# Nanobody mutations against a Clostridiales nucleotidyltransferase domain

The target is a nucleotidyltransferase domain-containing protein from a Clostridiales bacterium.

Target sequence: MMQCSCAKLLLEGGTCMPTVEAIRDAVNSLKSAYALRKVDIFGSYAEGRATPQSDLDLLVEFEKTGVSLIRLNALKYALEDALGLPVDIVHAPLPADSMIRPEKVVRVL

Starting nanobody, numbered sequentially along the chain: DVQLQESGGGLVQAGGSLRLSCAASGSISRIFTMGWWRQAPGKEREFVARINYRGEIRLADSVKGRFTISIDSAENTLALQMNRLKPEDTAVYYCFAGNGVVYWGQGTQVTVSS

Predicted complex (target, then binder):
Amino acid sequence: MMQCSCAKLLLEGGTCMPTVEAIRDAVNSLKSAYALRKVDIFGSYAEGRATPQSDLDLLVEFEKTGVSLIRLNALKYALEDALGLPVDIVHAPLPADSMIRPEKVVRVL
Amino acid sequence: DVQLQESGGGLVQAGGSLRLSCAASGSISRIFTMGWWRQAPGKEREFVARINYRGEIRLADSVKGRFTISIDSAENTLALQMNRLKPEDTAVYYCFAGNGVVYWGQGTQVTVSS
């Protein structure tokens, strides 16, 4: 079936979406600035069912505890500047009683 | 790699208009988003506007209703139409593009005199 072909500056469709490689690049470029320890993709991108309209779901573990909501929002927007799609950040490790139970993850950091 | 070149900056009276352009070249087949940030002297860099591959636009609250962002796909250029300019809009305006990595232009000066 036809693969997504990124339009350059063109918005010729929401048919082009970031690849896992682009997501990995974005995460790695922000590693030092945000003290990222571990980042996994979950949800539709991890399960191979993402569409151009899908949001990106990330599990993010920081090297330090006590990360503020301001810092989490800054990371979200930096990723959106890099990737152009909404990014949902879930702070990892997940609590034992978490409602979030990813069946599959793809490690990018 | 992506190269970005801004143009259209200058000196304008308060209440006036300017149109900034940003030309993209190089490895531009994978650009997911483009936008603008600005930096006034002695201040931190401030988000202005962005547009993504879905056609979704985000504007900073301080410029809503005054600025419009658009892409000219035939020319691979991003534009920022700035209307009703205020002295507080005075800054260096930086174009950015994201393909997983964020690339920046060198900036263009906008000066709004009262």

All structures and binding effects described here are computed by a model, not measured in a laboratory.

## S29→D, Y53→I, R58→N

The nanobody's S29 (CDR1) grazes target C6–K8. In CDR2, Y53 lies against target C16–P18, G84 and L85, and R58 against target Y77. How does mutating all three compare with the start?

Prediction: The variant ranks far worse. D29 and I53 only brush the target, and N58 has no lasting contact. Losing the broad tyrosine ring may matter, but the mutations cannot be separated.

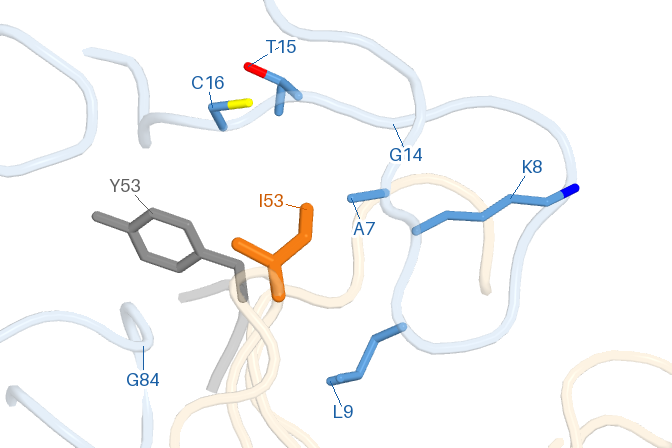
Y53→I near target A7–L9, C16 and G84, with the old side chain gray, the new one orange and target residues blue. Dashes in these pictures mark polar contacts in a single prediction; a bond that most other predictions lack is treated as absent in the text.

## R50→K, Y53→H, N99→W

The nanobody's R50 (CDR2) forms salt bridges with target E80 and D81, Y53 spans two target loops, and N99 (CDR3) hydrogen-bonds to target A82, backbone to backbone. What happens when all three change?

Prediction: Predicted affinity is far lower. The model finds no reliable binding arrangement, so contacts cannot single out a cause.

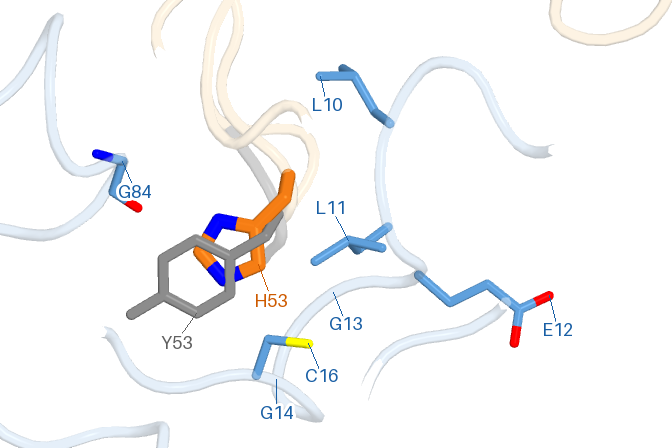
Y53→H near target L10–G14, C16 and G84.

## S29→H

In CDR1, S29 only skims target C6–K8. Does a histidine ring make a difference?

Prediction: It ranks about the same, and the starting design remains the running best. H29 merely grazes target C6 and K8, suggesting a peripheral position.

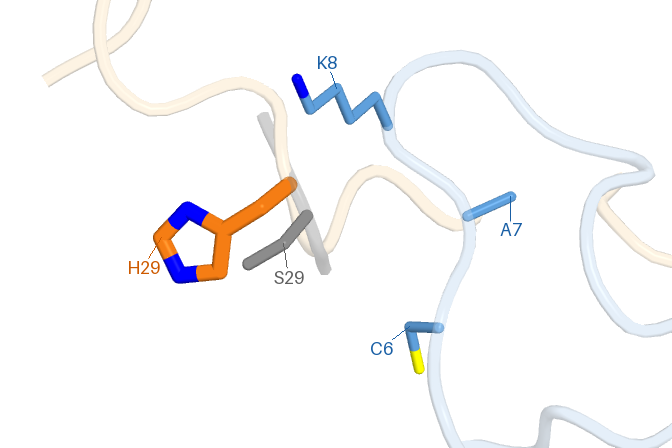
S29→H beside target C6, A7 and K8.

## N52→Y

CDR2's N52 touches target G84 and hydrogen-bonds to its backbone. What does a larger, aromatic side chain do here?

Prediction: The variant is predicted to bind better and becomes the running best. Y52 covers the target's G84–P86 loop and hydrogen-bonds to its E80, while the nanobody's framework W37 gains packing against target Y77 and D81. Tyrosine probably suits the site by covering the loop while reaching the helix.

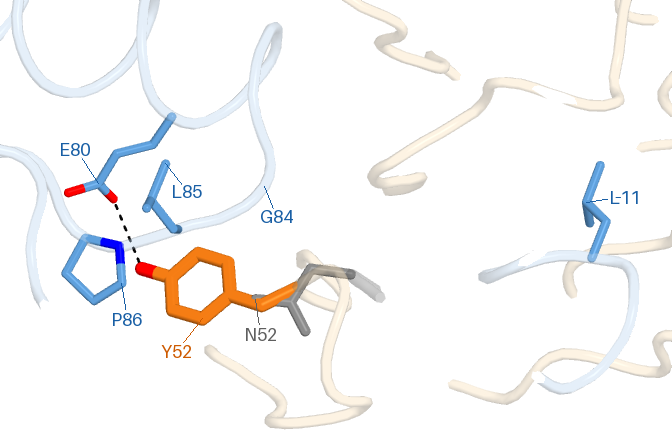
N52→Y with target E80 and G84–P86.

## Y53→R

CDR2's Y53 now rests against target T15–P18 and L85, with hydrogen bonds to the backbone of target P52 and G84. How does arginine compare?

Prediction: It ranks worse. R53 hydrogen-bonds to the backbone of target T15, L83 and G84, but no longer lies against M17 or L85. The nanobody's F32 also loses target P18, A22 and L83. New polar bonds apparently cannot make up for lost nonpolar packing.

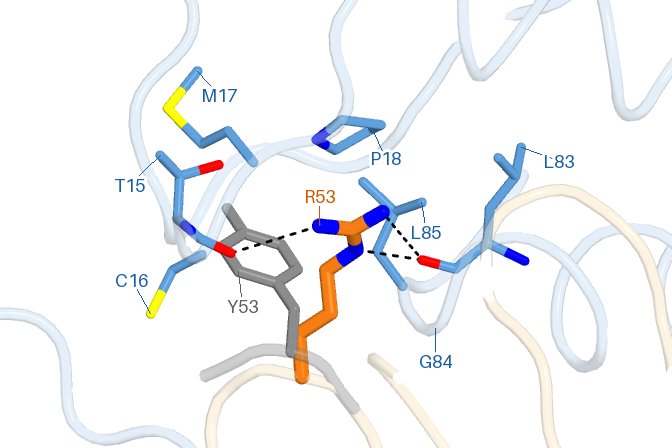
Y53→R with target T15–P18 and L83–L85.

## S29→K, R30→W

In CDR1, S29 shares a backbone hydrogen bond with target K8, and R30 touches target A7. What follows from enlarging both?

Prediction: Predicted affinity is lower. K29 only brushes target S5–K8, and W30 touches target S5. The lost hydrogen bond may contribute, though either mutation could be responsible.

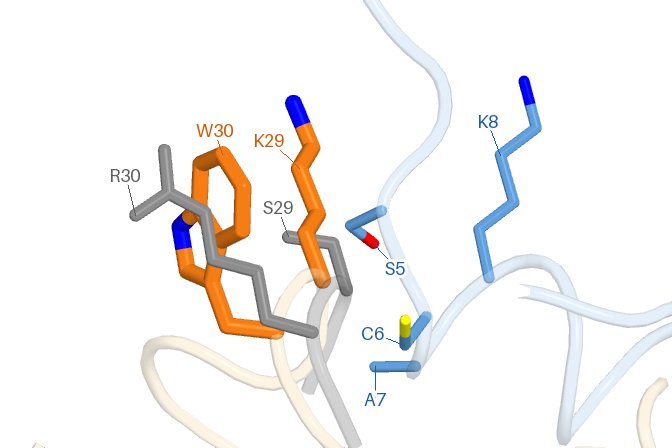
S29→K and R30→W beside target S5–K8.

## R50→K

CDR2's R50 lies along target E80 and pairs with the charges of both E80 and D81. How does lysine, also positive, fare there?

Prediction: The variant is predicted to bind far worse. K50 keeps both salt bridges but loses the packing against target E80. The nanobody's W37 loses its packing with target Y77 and D81, and Y53 its backbone bond to target G84. Charge alone seems insufficient: arginine's flat guanidinium group may help seat its neighbors.

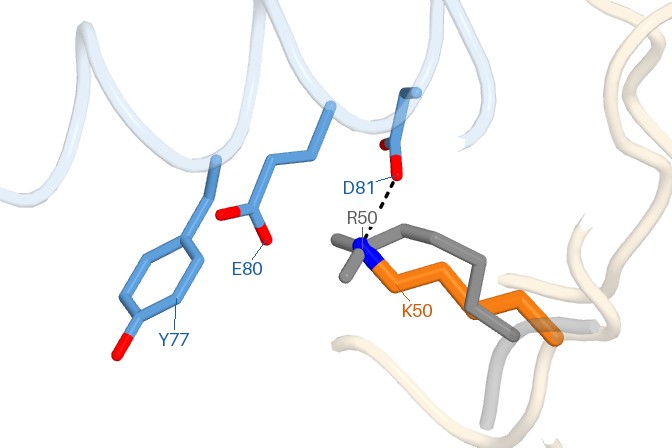
R50→K with target Y77, E80 and D81.

## Y52→N, Y53→F

In CDR2, Y52 links target E80 to G84–P86, while Y53 covers target T15–P18 and L85. What if asparagine returns and the second ring loses its hydroxyl?

Prediction: This ranks worse. N52 contacts only target G84, although F53 still reaches target C16, P18, G84 and L85. The nanobody's W37 and R50 also lose packing. Undoing the earlier gain at position 52 is a plausible cause, but F53 may contribute.

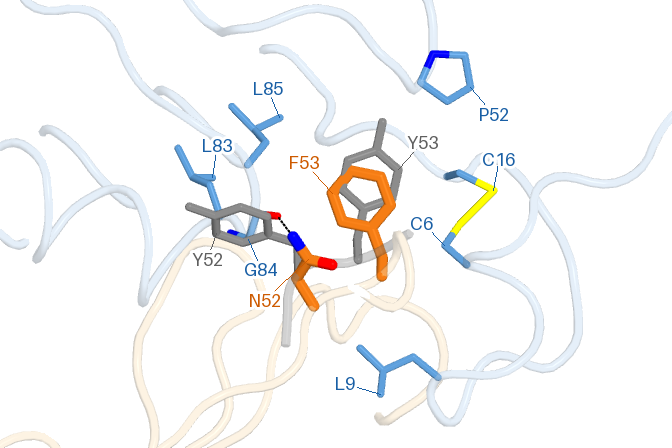
Y52→N and Y53→F near target C16, P52 and L83–L85.

## T33→L, Y52→N, F96→W

The nanobody's T33 (CDR1) touches target D81 and G84, Y52 covers target G84–P86, and F96 (CDR3) meets target D81. How does this combination do?

Prediction: Predicted affinity is far lower, and no dependable complex emerges. Larger side chains might crowd target D81, but there are no reliable contacts to confirm it.

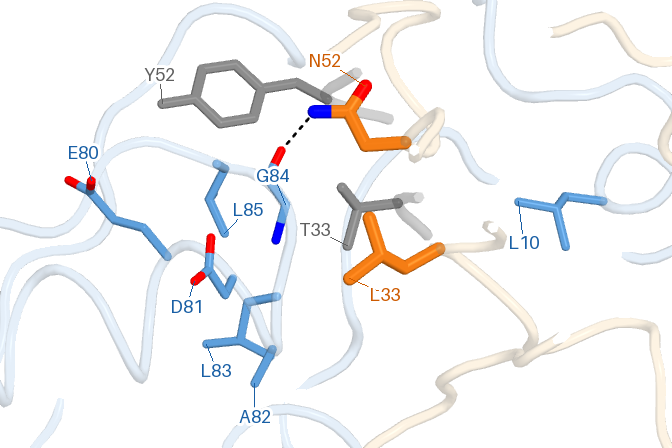
T33→L and Y52→N near target E80–L85.

## I28→W, Y52→T, Y53→E

CDR1's I28 touches target L11, and the two CDR2 tyrosines cover target T15–P18 and G84–P86. What is the effect of replacing all three?

Prediction: The variant ranks far worse, and its placement is uncertain. Removing both rings from largely nonpolar loops could be costly, though W28 cannot be ruled out.

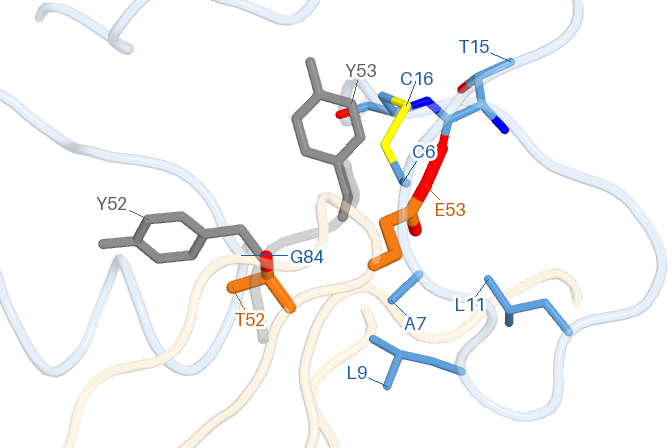
Y52→T and Y53→E near target L11, T15, C16 and G84.

## R30→S, R54→Q

CDR1's R30 touches target A7, and CDR2's R54 rests against target T15 and P52. What happens without these two positive charges?

Prediction: The variant is predicted to bind better, and both mutations join the running best. S30 just grazes target L9, while Q54 hydrogen-bonds to the backbone of target P52. Neither arginine had a salt bridge, so smaller neutral residues may fit more easily. Their separate effects are unknown.

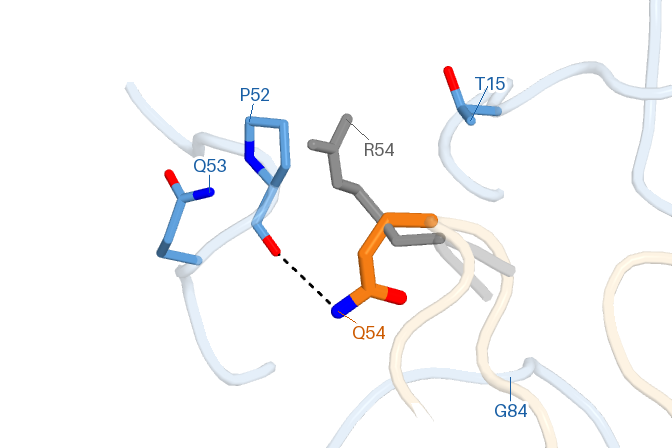
R54→Q with target T15, P52, Q53 and G84.

## F32→S, R50→L, Y53→A

CDR1's F32 sits against target P18, A22 and L83. In CDR2, R50 pairs with target E80 and D81, and Y53 covers target T15–P18 and L85. How do smaller residues fare?

Prediction: They rank far worse, with no trustworthy binding arrangement. Removing two rings and the salt-bridging charge together probably leaves too little to anchor the nanobody.

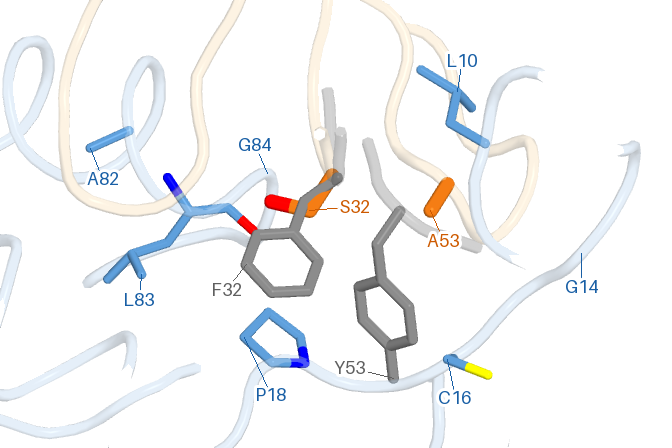
F32→S and Y53→A, laid onto the earlier design's pose, near target C16, P18, L83 and G84.

## F96→L

CDR3's F96 lies against target D81. What does a nonaromatic hydrophobic residue do in its place?

Prediction: Predicted affinity is lower. L96 still touches target D81, while the nanobody's framework S73 loses a hydrogen bond to the backbone of target L11. The ring may fill the space better, but the contacts offer little explanation.

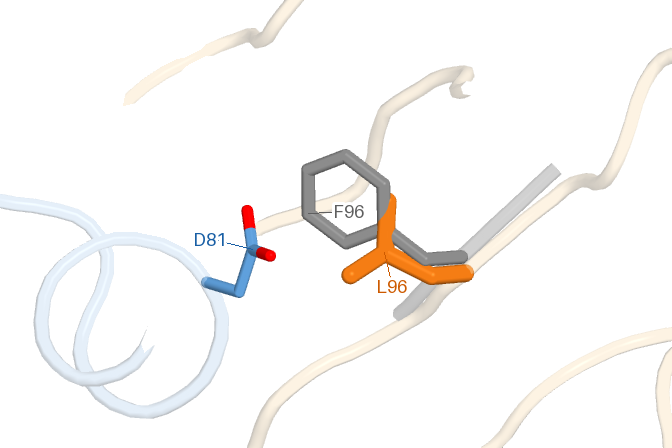
F96→L beside target D81.

## F32→Y, R58→F, V101→L

The nanobody's F32 (CDR1) meets target P18, A22 and L83, R58 (CDR2) sits near the positive target K76, and V101 (CDR3) skims target A82. What do these three mutations yield?

Prediction: The variant ranks better, and all three carry into the running best. Y32 keeps the ring's contacts and adds a hydrogen bond to the backbone of target T19. F58 rests against target Y77, and L101 reaches target D25. The nanobody's R50 gains a bond to the backbone of target Y77, though a few other contacts disappear. Added packing, new hydrogen bonds and relief of charge repulsion could each help.

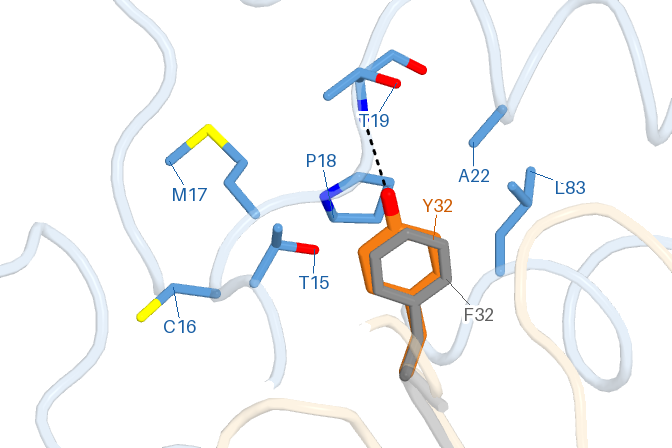
F32→Y with target P18, T19, A22 and L83.

## Y32→V, F58→I

CDR1's Y32 contacts target P18, T19, A22 and L83, and CDR2's F58 meets target Y77. How do branched side chains compare with these rings?

Prediction: The variant is predicted to bind worse. V32 retains only target L83, I58 has no stable contact, and the nanobody's R50 loses its bond to target Y77. Valine seems too short to span its patch, although both mutations may share the cost.

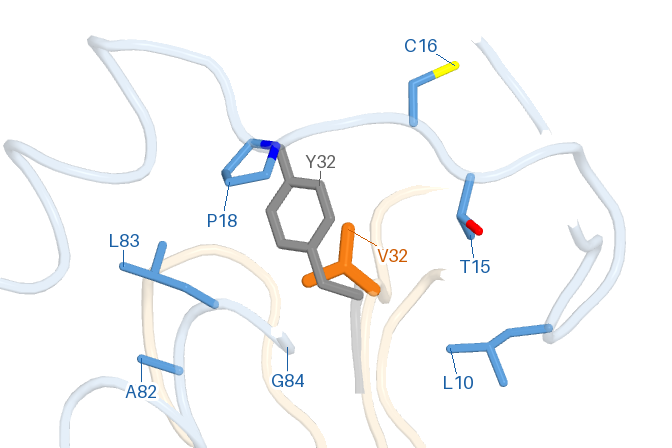
Y32→V near target P18, A82 and L83.

## I31→M, Y53→F, F58→L

CDR1's I31 grazes target L10 and L11. In CDR2, Y53 covers target C16–P18 and L85, and F58 touches target Y77. What comes of changing these together?

Prediction: Predicted affinity is about the same, and the running best stands. M31 stays marginal, and L58 loses target Y77. F53 keeps the tyrosine's contacts and adds target P52. Unless the effects cancel, the ring at 53 appears to matter more than its hydroxyl, and the ring at 58 is dispensable.

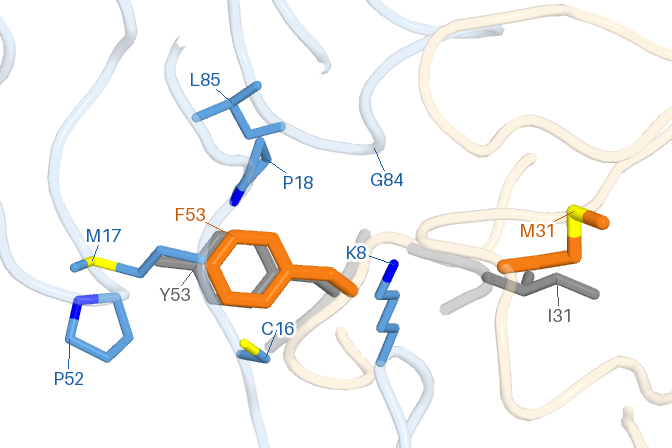
I31→M and Y53→F with target K8, C16–P18, P52 and L85.

## F96→Y, N99→R

In CDR3, F96 touches target D81, and N99 shares a backbone hydrogen bond with target A82. What do an added hydroxyl and a long, charged side chain do?

Prediction: The variant ranks far worse, and the model cannot place it reliably. Either mutation might disturb CDR3's fit against the target helix, but the cause is unresolved.

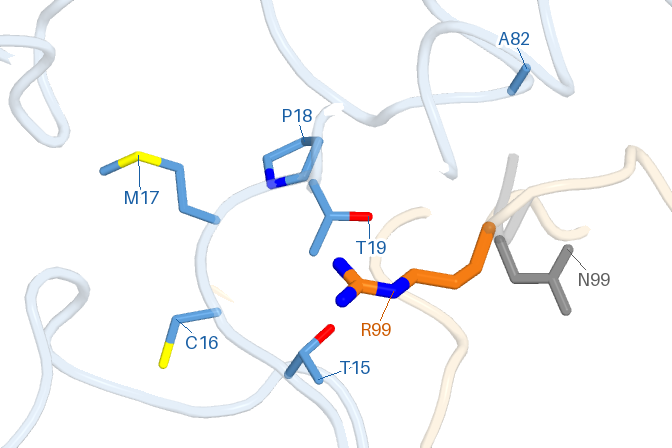
N99→R, laid onto the earlier design's pose, near target T15–T19 and A82.

## What this target wants from a binder

The overall best carries R30→S, F32→Y, N52→Y, R54→Q, R58→F and V101→L. It is predicted to bind far better than the start, and its interface is modelled with confidence.

Final sequence: DVQLQESGGGLVQAGGSLRLSCAASGSISSIYTMGWWRQAPGKEREFVARIYYQGEIFLADSVKGRFTISIDSAENTLALQMNRLKPEDTAVYYCFAGNGLVYWGQGTQVTVSS

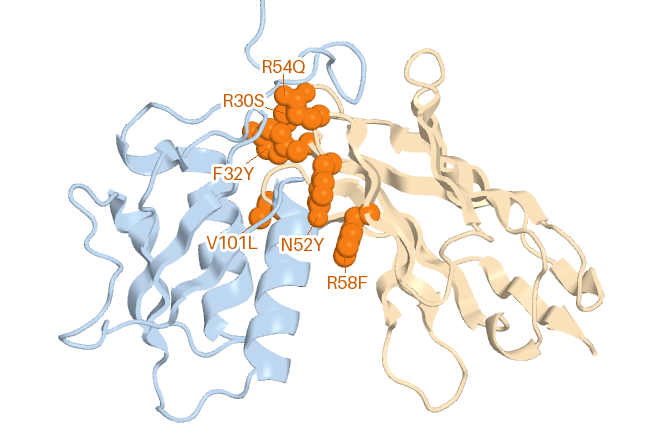
The whole final complex, with the target pale blue, the nanobody pale orange and side chains that differ from the start as orange spheres.

The predictions favor a nanobody that grips the target's Y77–L83 helix and the nearby loops. Arginine at nanobody position 50 pairs with target E80 and D81, with W37 and F96 also meeting D81. Tyrosine at 52 links target E80 to G84–P86. Aromatic rings suit position 53, over target C16–P18 and L85, and position 32, against target P18, A22 and L83. The backbone of the nanobody's N99 and G100 bonds to target A82.

Neutral residues at nanobody positions 30, 54 and 58 and leucine at 101 are also favored, though only as parts of combinations. The predictions argue against lysine at 50, arginine at 53 and leucine at 96, each of which ranks worse alone. Combinations that remove the central rings or enlarge positions 96 or 99 also fare poorly in the model.